User: The target is a CdiI immunity protein domain-containing protein from Curtobacterium, possibly a single domain of it: MNDSERRAVVAEIPHLRNLLGAVFNYDWDLDFEDAEAAYASVLDDLDPEARAVYLREAQVLERELTTEAEVQAFLNFVGSGLAPSVHLGVPLAEWPSSLTRRIGEST

The starting nanobody is: QLQLVESGGGLVQAGGSMRLSCAASRNVKFMDVGWHRQAPGKQRELVAKIVFGDTDYADSVKGRFTISRDNTKNTVYLQMNSLKVEDTAVYYCAAKILGNSTPYWGQGTQVTVSS

Predicted complex (target, then binder):
């Protein structure tokens, strides 16, 4: 995936772009105890329509980011402070599906 | 849950100034935040909001009111200058997760402007 393709993915995921780049900015651990707390601050209080939007966007990431290298390059591209293996204990290649699951399991 | 607590309201003379504060129980840095007001017998209306660093104001308050926030204190402010009797209302702080339709609300603070 090149940068033009990454920009196209970002255009499809404005809400997750905010989560990954703005909530998980490089100083995010000054605001949140851990990555789950950062997730919860957004994902646990979504109303049903917003949850459907976030879920659809996560499915775009799940479709477009299929390898460890693609996941890492995308997180770098959006300037995310999230490192899924370190902060969530989730292998990079599995992270997009884990995010989809986390959004769908929020109550 | 997010809790919002407004303070700083009270009685003020027309032409005066007042600053409202909204203390949030947790970080609202990346939420849509704003102030609304409800005068007796009227619908609640937007006064001012911050969305991604962009401010927006109701026409009736432009040039007189300024919204701001201090993320180190999890606090949102409304500076109100050149107050008019028609600004009399209960003022409510609001914060909303991006994509949600319903914000969290505070309990409100009364502002009364006397002539």
């Amino acid at each position: 995936m090149n940068d033009s393709e990454r920009r196209a993915v970002v255009a499809e995921i404005p809400h997750l772009r905010n989560l990954l780049g703005a909530v998980f900015n490089y100083d995010w651990d000054l605001d949140f105890e851990d990555a789950e707390a950062a997730y919860a601050s957004v994902l646990d209080d979504l109303d049903p329509e917003a949850r459907a939007v976030y879920l659809r966007e996560a499915q775009v990431l799940e479709r477009e980011l299929t390898t460890e290298a693609e996941v890492q390059a995308f997180l770098n591209f959006v300037g995310s402070g999230l490192a899924p293996s370190v902060h969530l204990g989730v292998p990079l290649a599995e992270w997009p599906s884990s995010l989809t699951r986390r959004i769908g399991e929020s109550t | 849950q997010l809790q919002l607590v407004e303070s700083g309201g009270g009685l003020v003379q027309a032409g005066g100034s007042m600053r409202l504060s909204c203390a949030a129980s947790r970080n609202v840095k990346f939420m849509d935040v704003g102030w609304h007001r409800q005068a007796p017998g009227k619908q609640r209306e937007l006064v001012a909001k911050i969305v991604f660093g962009d401010t927006d104001y109701a026409d009736s308050v432009k040039g007189r009111f300024t919204i701001s926030r201090d993320n180190t204190k999890n606090t949102v402010y409304l500076q109100m200058n050149s107050l008019k009797v028609e600004d009399t209302a209960v003022y409510y702080c609001a914060a909303k997760i991006l994509g949600n339709s319903t914000p969290y609300w505070g309990q409100g603070t009364q502002v009364t402007v006397s002539s």

Where do they meet?

Reply: All structures and binding effects here are computed, not measured. Numbering runs sequentially along each chain, without an antibody scheme.

The site is mostly helical. Binder F30 rests on target A22 and V23, and binder F52 on target N18. The binder's CDR3 loop spans target H15, Y54 and the acidic stretch from D45 to D47, while binder R26 forms a salt bridge with that same D45.

User: Does mutating the binder with N27L+L98Y improve recognition of the target?

Reply: Yes, predicted recognition improves, and this becomes the working design. In CDR1, N27 only grazes target D31, whereas leucine packs against target D31 and F32. In CDR3, tyrosine keeps L98's contacts with target H15 and N18 and its backbone hydrogen bond to target Y54. The added nonpolar packing at 27 may explain the gain, but this round does not separate the mutations.

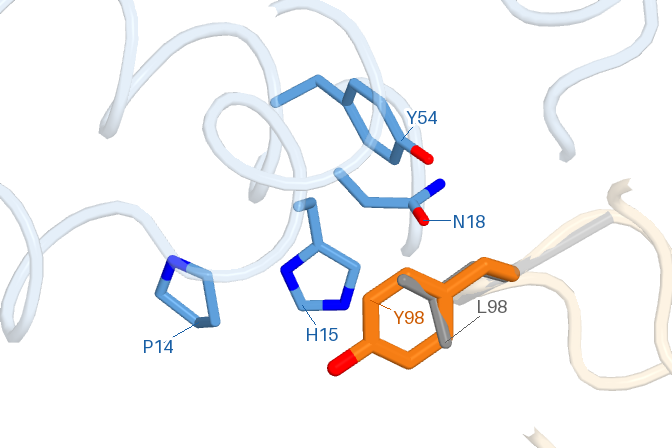
L98Y beside target P14, H15, N18 and Y54, with the old side chain gray, the new one orange and target residues blue. Only one of the repeated predictions is pictured each time, with dashes for its possible hydrogen bonds; the description keeps to bonds found in a majority of the models.

User: Is the F30H+Y104H variant going to bind worse?

Reply: Yes, it is predicted to bind worse. In the working design, F30 in CDR1 covers target A22, V23, D31 and F32; the more polar histidine retains only V23. In CDR3, H104 loses tyrosine's packing and hydrogen bond with target D45. Either loss could matter, and neither mutation is kept.

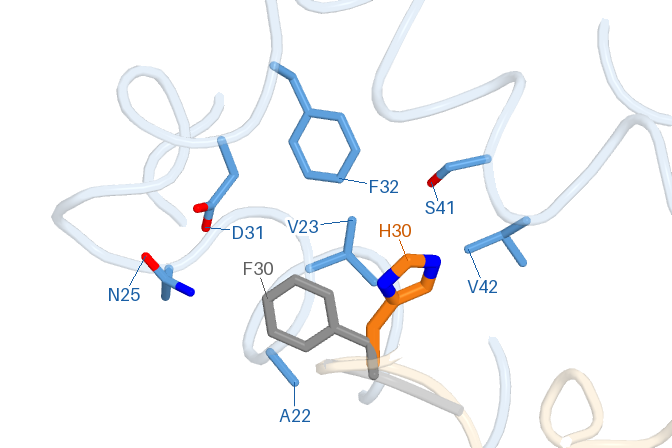
F30H among target A22, V23, D31 and F32.

User: With F30I+N100S, is binding tightened or loosened?

Reply: Greatly loosened, by the look of the prediction. N100 in CDR3 normally hydrogen-bonds to the backbone of target D45 and D47 and lies against target L46 and D47. Serine is shorter, and isoleucine lacks F30's broad ring, but the variant cannot be placed reliably, so its contacts are unknown.

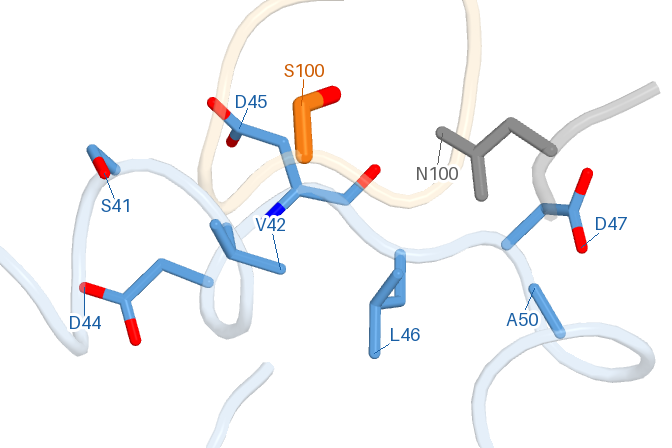
N100S overlaid on the working design's pose, near target D45, L46 and D47.

User: Does I97K confer better recognition?

Reply: No, computed recognition worsens. I97 in CDR3 packs against target V42 and D45. Lysine instead hydrogen-bonds to the backbone of target A40, S41 and D44, while binder R26 and Y104 lose their bonds to target D45. A positive charge looks suitable near these acids, but apparently disrupts more than it adds.

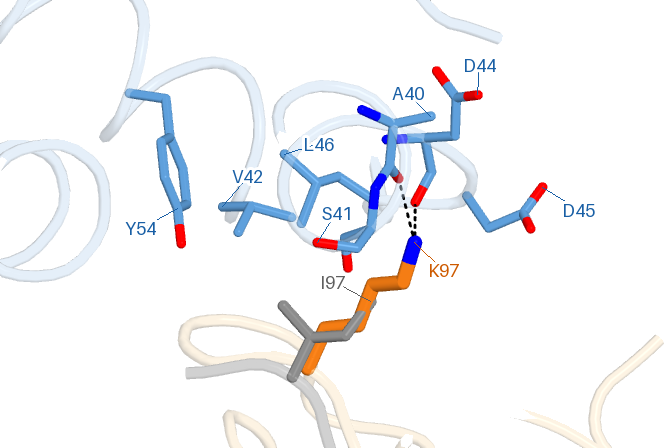
I97K with target A40, S41, V42, D44 and D45.

User: Will N100D bind worse?

Reply: Yes, far worse in the prediction, with no dependable binding geometry. Aspartate is about the size of asparagine but cannot donate hydrogen bonds to the target backbone. It would also bring negative charge beside target D45 and D47. Both effects plausibly hurt.

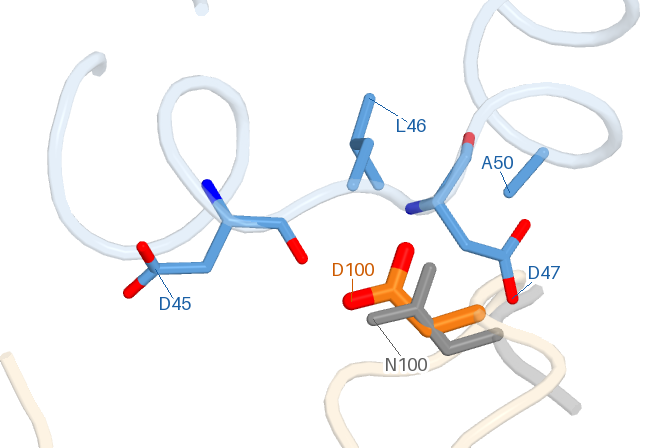
N100D overlaid on the working design's pose, beside target D45, L46, D47 and A50.

User: Does R26N+Y104A tighten or loosen binding?

Reply: It loosens modelled binding sharply. R26 in CDR1 and Y104 both engage target D45, through a salt bridge and a hydrogen bond respectively. Neither shorter replacement keeps a steady contact, so that aspartate loses both partners at once, and their separate worth is unclear.

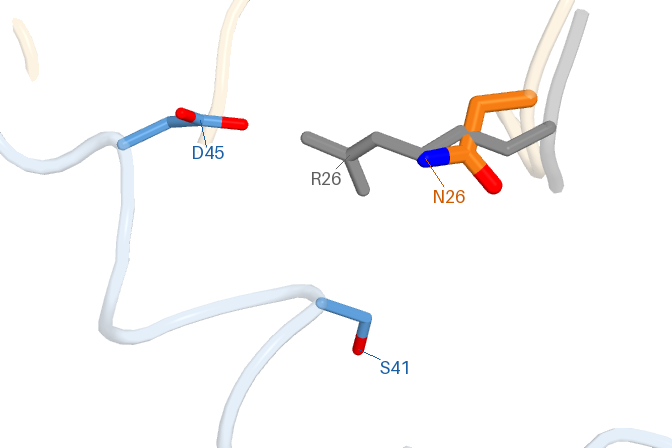
R26N near target S41 and D45.

User: Is recognition improved by I97K+G99F?

Reply: No, it is predicted to be much worse, and no trustworthy pose emerges. Lysine at 97 is already unfavorable alone. G99 in CDR3 just brushes target H15 and A50, and the steeper decline suggests that a bulky ring there adds a problem of its own.

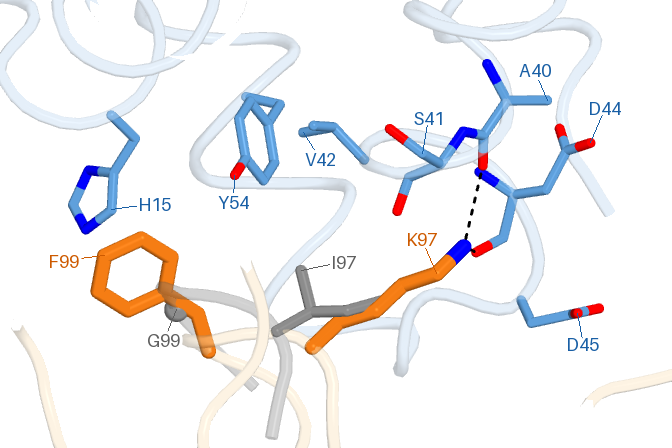
I97K+G99F with target H15, V42, D45 and Y54.

User: Is F30G going to bind worse?

Reply: Yes, it is expected to bind far worse. Glycine removes the entire side chain that covers target A22, V23, D31 and F32. The variant's placement is uncertain, but the result suggests that this ring anchors the binder on a largely hydrophobic patch.

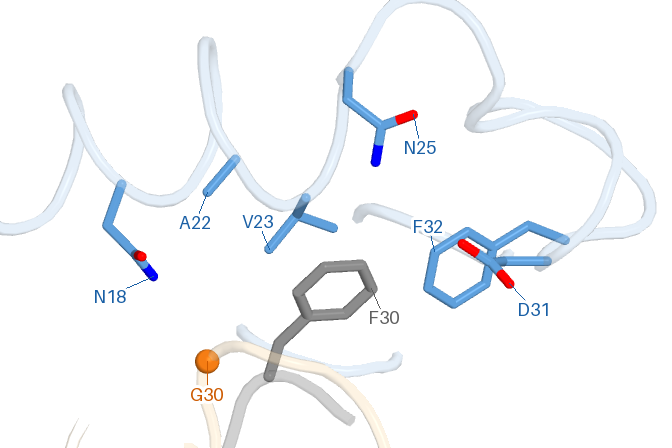
F30G overlaid on the working design's pose, facing target A22, V23, D31 and F32.

User: With Y98L+N100S, is binding tighter or looser?

Reply: Much looser, as computed, and the new contacts cannot be read with confidence. Position 98 returns to leucine, which makes the same contacts as tyrosine in the starting design. Suspicion therefore falls on losing N100's hydrogen bonds, though the pair does not isolate that.

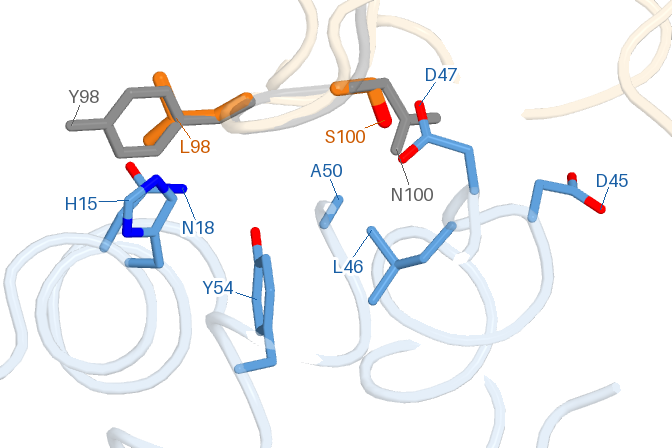
Y98L+N100S with target H15, N18, D45, D47 and Y54.

User: Does G53D+N100D improve recognition?

Reply: No, predicted recognition falls steeply, leaving no reliable pose. G53 in CDR2 has no lasting target contact to begin with. N100D alone is already very unfavorable beside the target's acids, so this round says little about position 53.

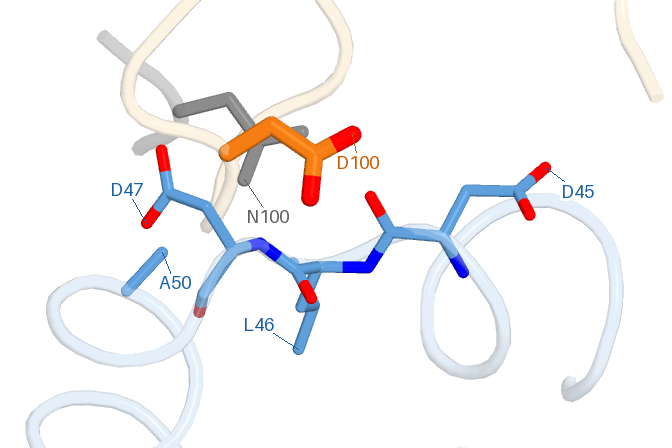
N100D from this pair, overlaid on the working design's pose near target D45, L46 and D47.

User: Will R26S+S101Y bind worse?

Reply: Yes, much worse according to the prediction. Serine at 26 cannot form the salt bridge with target D45. S101 in CDR3 hydrogen-bonds to target D47 through both backbone and side chain, and tyrosine would hold its hydroxyl much farther out. Either could be responsible, and the modelled complex is too uncertain to show which.

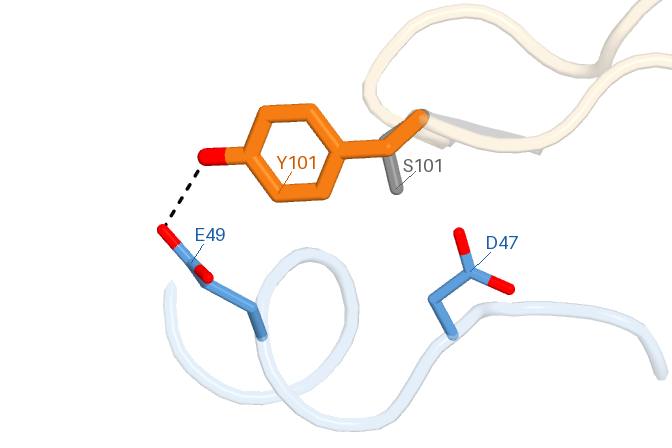
S101Y beside target D47 and E49.

User: With Y98P, is binding tightened or loosened?

Reply: Tightened, by the look of the prediction, so Y98P joins N27L in the working design. Proline gives up tyrosine's packing on target H15 and N18 but keeps the backbone hydrogen bond to target Y54. Binder F52 now also lies against target P14 and H15, and binder F30 gains a backbone hydrogen bond to target N18, although binder Y104 loses its bond to target D45. A compact, rigid residue may let the neighboring loops settle closer.

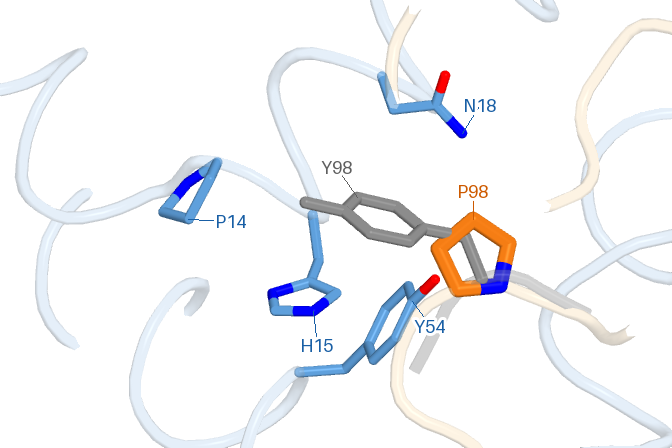
Y98P beside target P14, H15, N18 and Y54.

User: Does N100S alone confer improved recognition?

Reply: No, computed recognition worsens greatly. Serine only skims target L46, D47 and A50, without asparagine's hydrogen bonds to the target backbone. Binder F30 also loses its bond to target N18, suggesting that N100 helps position the wider interface.

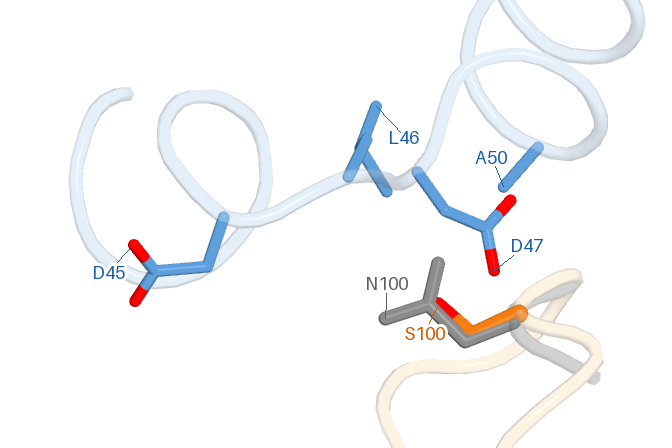
N100S with target D45, L46, D47 and A50.

User: Is F30D+G99I going to bind worse?

Reply: Yes, far worse is the prediction, with no credible placement. Aspartate would put a charge where F30 meets the nonpolar target residues A22, V23 and F32. Isoleucine would add bulk where G99 passes target H15, D47 and A50. Their effects cannot be separated here.

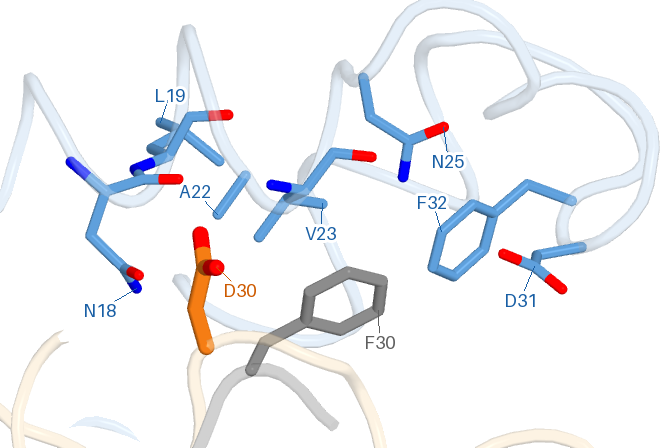
F30D overlaid on the working design's pose, near target N18, A22, V23 and F32.

User: Does G99F by itself tighten or loosen binding?

Reply: It loosens predicted binding severely, and the pose is unresolved. Glycine's faint contacts with target H15, D47 and A50 do not explain so large an effect. There may be no room for a ring, or the loop may need glycine's unusual backbone freedom.

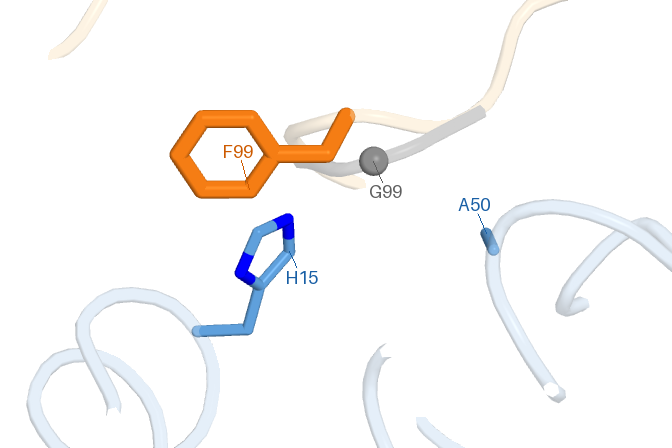
G99F near target H15 and A50.

User: Does N100V improve recognition?

Reply: No, modelled recognition worsens. Valine still packs against target L46, but cannot make asparagine's hydrogen bonds to the backbone of target D45 and D47. That remaining packing may be why it costs less than serine.

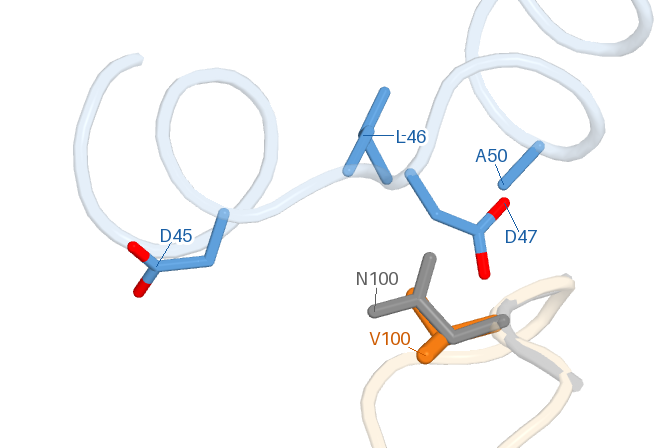
N100V beside target D45, L46 and D47.

User: Will the F52H variant bind worse?

Reply: Yes, it is expected to bind far worse. F52 in CDR2 lies across target P14, H15 and N18, whereas histidine makes only glancing contact with H15. This surface seems to need the larger, more hydrophobic ring.

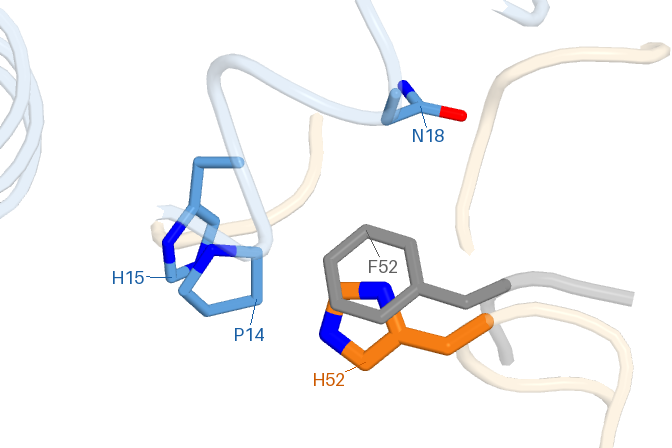
F52H facing target P14, H15 and N18.

User: With P98M+N100Y, is binding tightened or loosened?

Reply: Greatly loosened in the prediction. Methionine removes proline's rigidity at the backbone contact with target Y54, and tyrosine replaces the small amide that bonds to target D45 and D47. With no reliable structure for the variant, loop flexibility and crowding are only possible explanations.

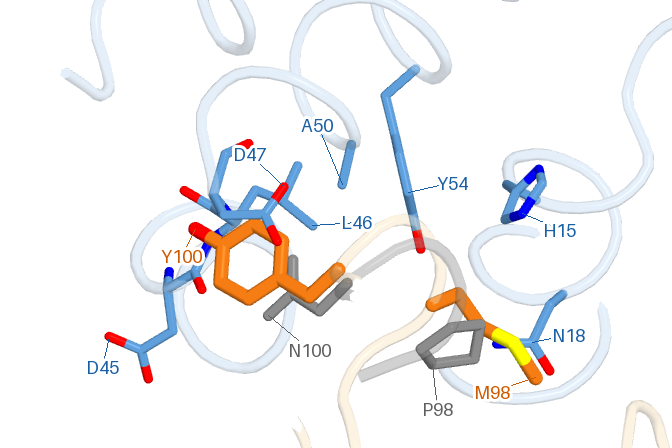
P98M+N100Y overlaid on the working design's pose, near target H15, D45, D47 and Y54.

User: Does P98L+N100D give better recognition?

Reply: No, predicted recognition is much poorer, and the binder finds no convincing position. Leucine gives up proline's constraint near target Y54, while aspartate again brings negative charge toward target D45 and D47. That fits the earlier N100D results, leaving leucine's share unknown.

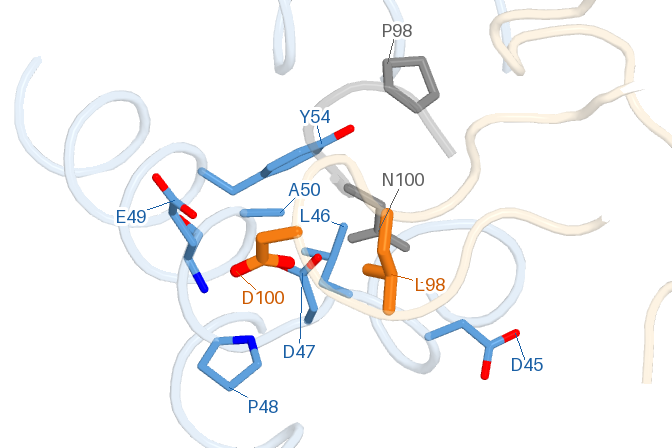
P98L+N100D overlaid on the working design's pose, near target D45, L46, D47 and Y54.

User: Which design comes out best overall?

Reply: The best carries N27L+L98P relative to the start: QLQLVESGGGLVQAGGSMRLSCAASRLVKFMDVGWHRQAPGKQRELVAKIVFGDTDYADSVKGRFTISRDNTKNTVYLQMNSLKVEDTAVYYCAAKIPGNSTPYWGQGTQVTVSS

It is predicted to bind far better than the starting nanobody, with moderate confidence in the modelled interface.

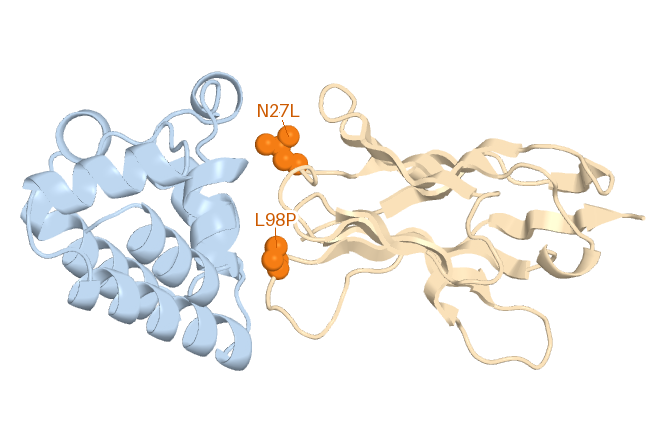
The final complex, with the target pale blue, the binder pale orange and the side chains changed by N27L+L98P as orange spheres.

User: What does this target want from a binder?

Reply: The predictions favor hydrophobic cover from CDR1 and CDR2: phenylalanine at 30 over target A22, V23 and F32, and phenylalanine at 52 over target P14, H15 and N18. Leucine at 27 adds packing on target D31 and F32, though it is never tested alone.

Along the target's acidic stretch, they favor well-placed polar partners. Binder N100 bonds to the backbone of target D45 and D47, and every variant replacing it fares worse. Binder R26 pairs with target D45 and binder S101 with target D47, although both are mutated only in combination. Elsewhere, binder K29 forms a salt bridge with target D31 whose value is untested.

Within CDR3, they favor isoleucine at 97 against target V42 and D45, a compact proline at 98 that keeps the backbone bond to target Y54, and glycine at 99. They argue against smaller or more polar residues at binder positions 30 and 52, lysine at 97, bulk at 99 and negative charge at 100.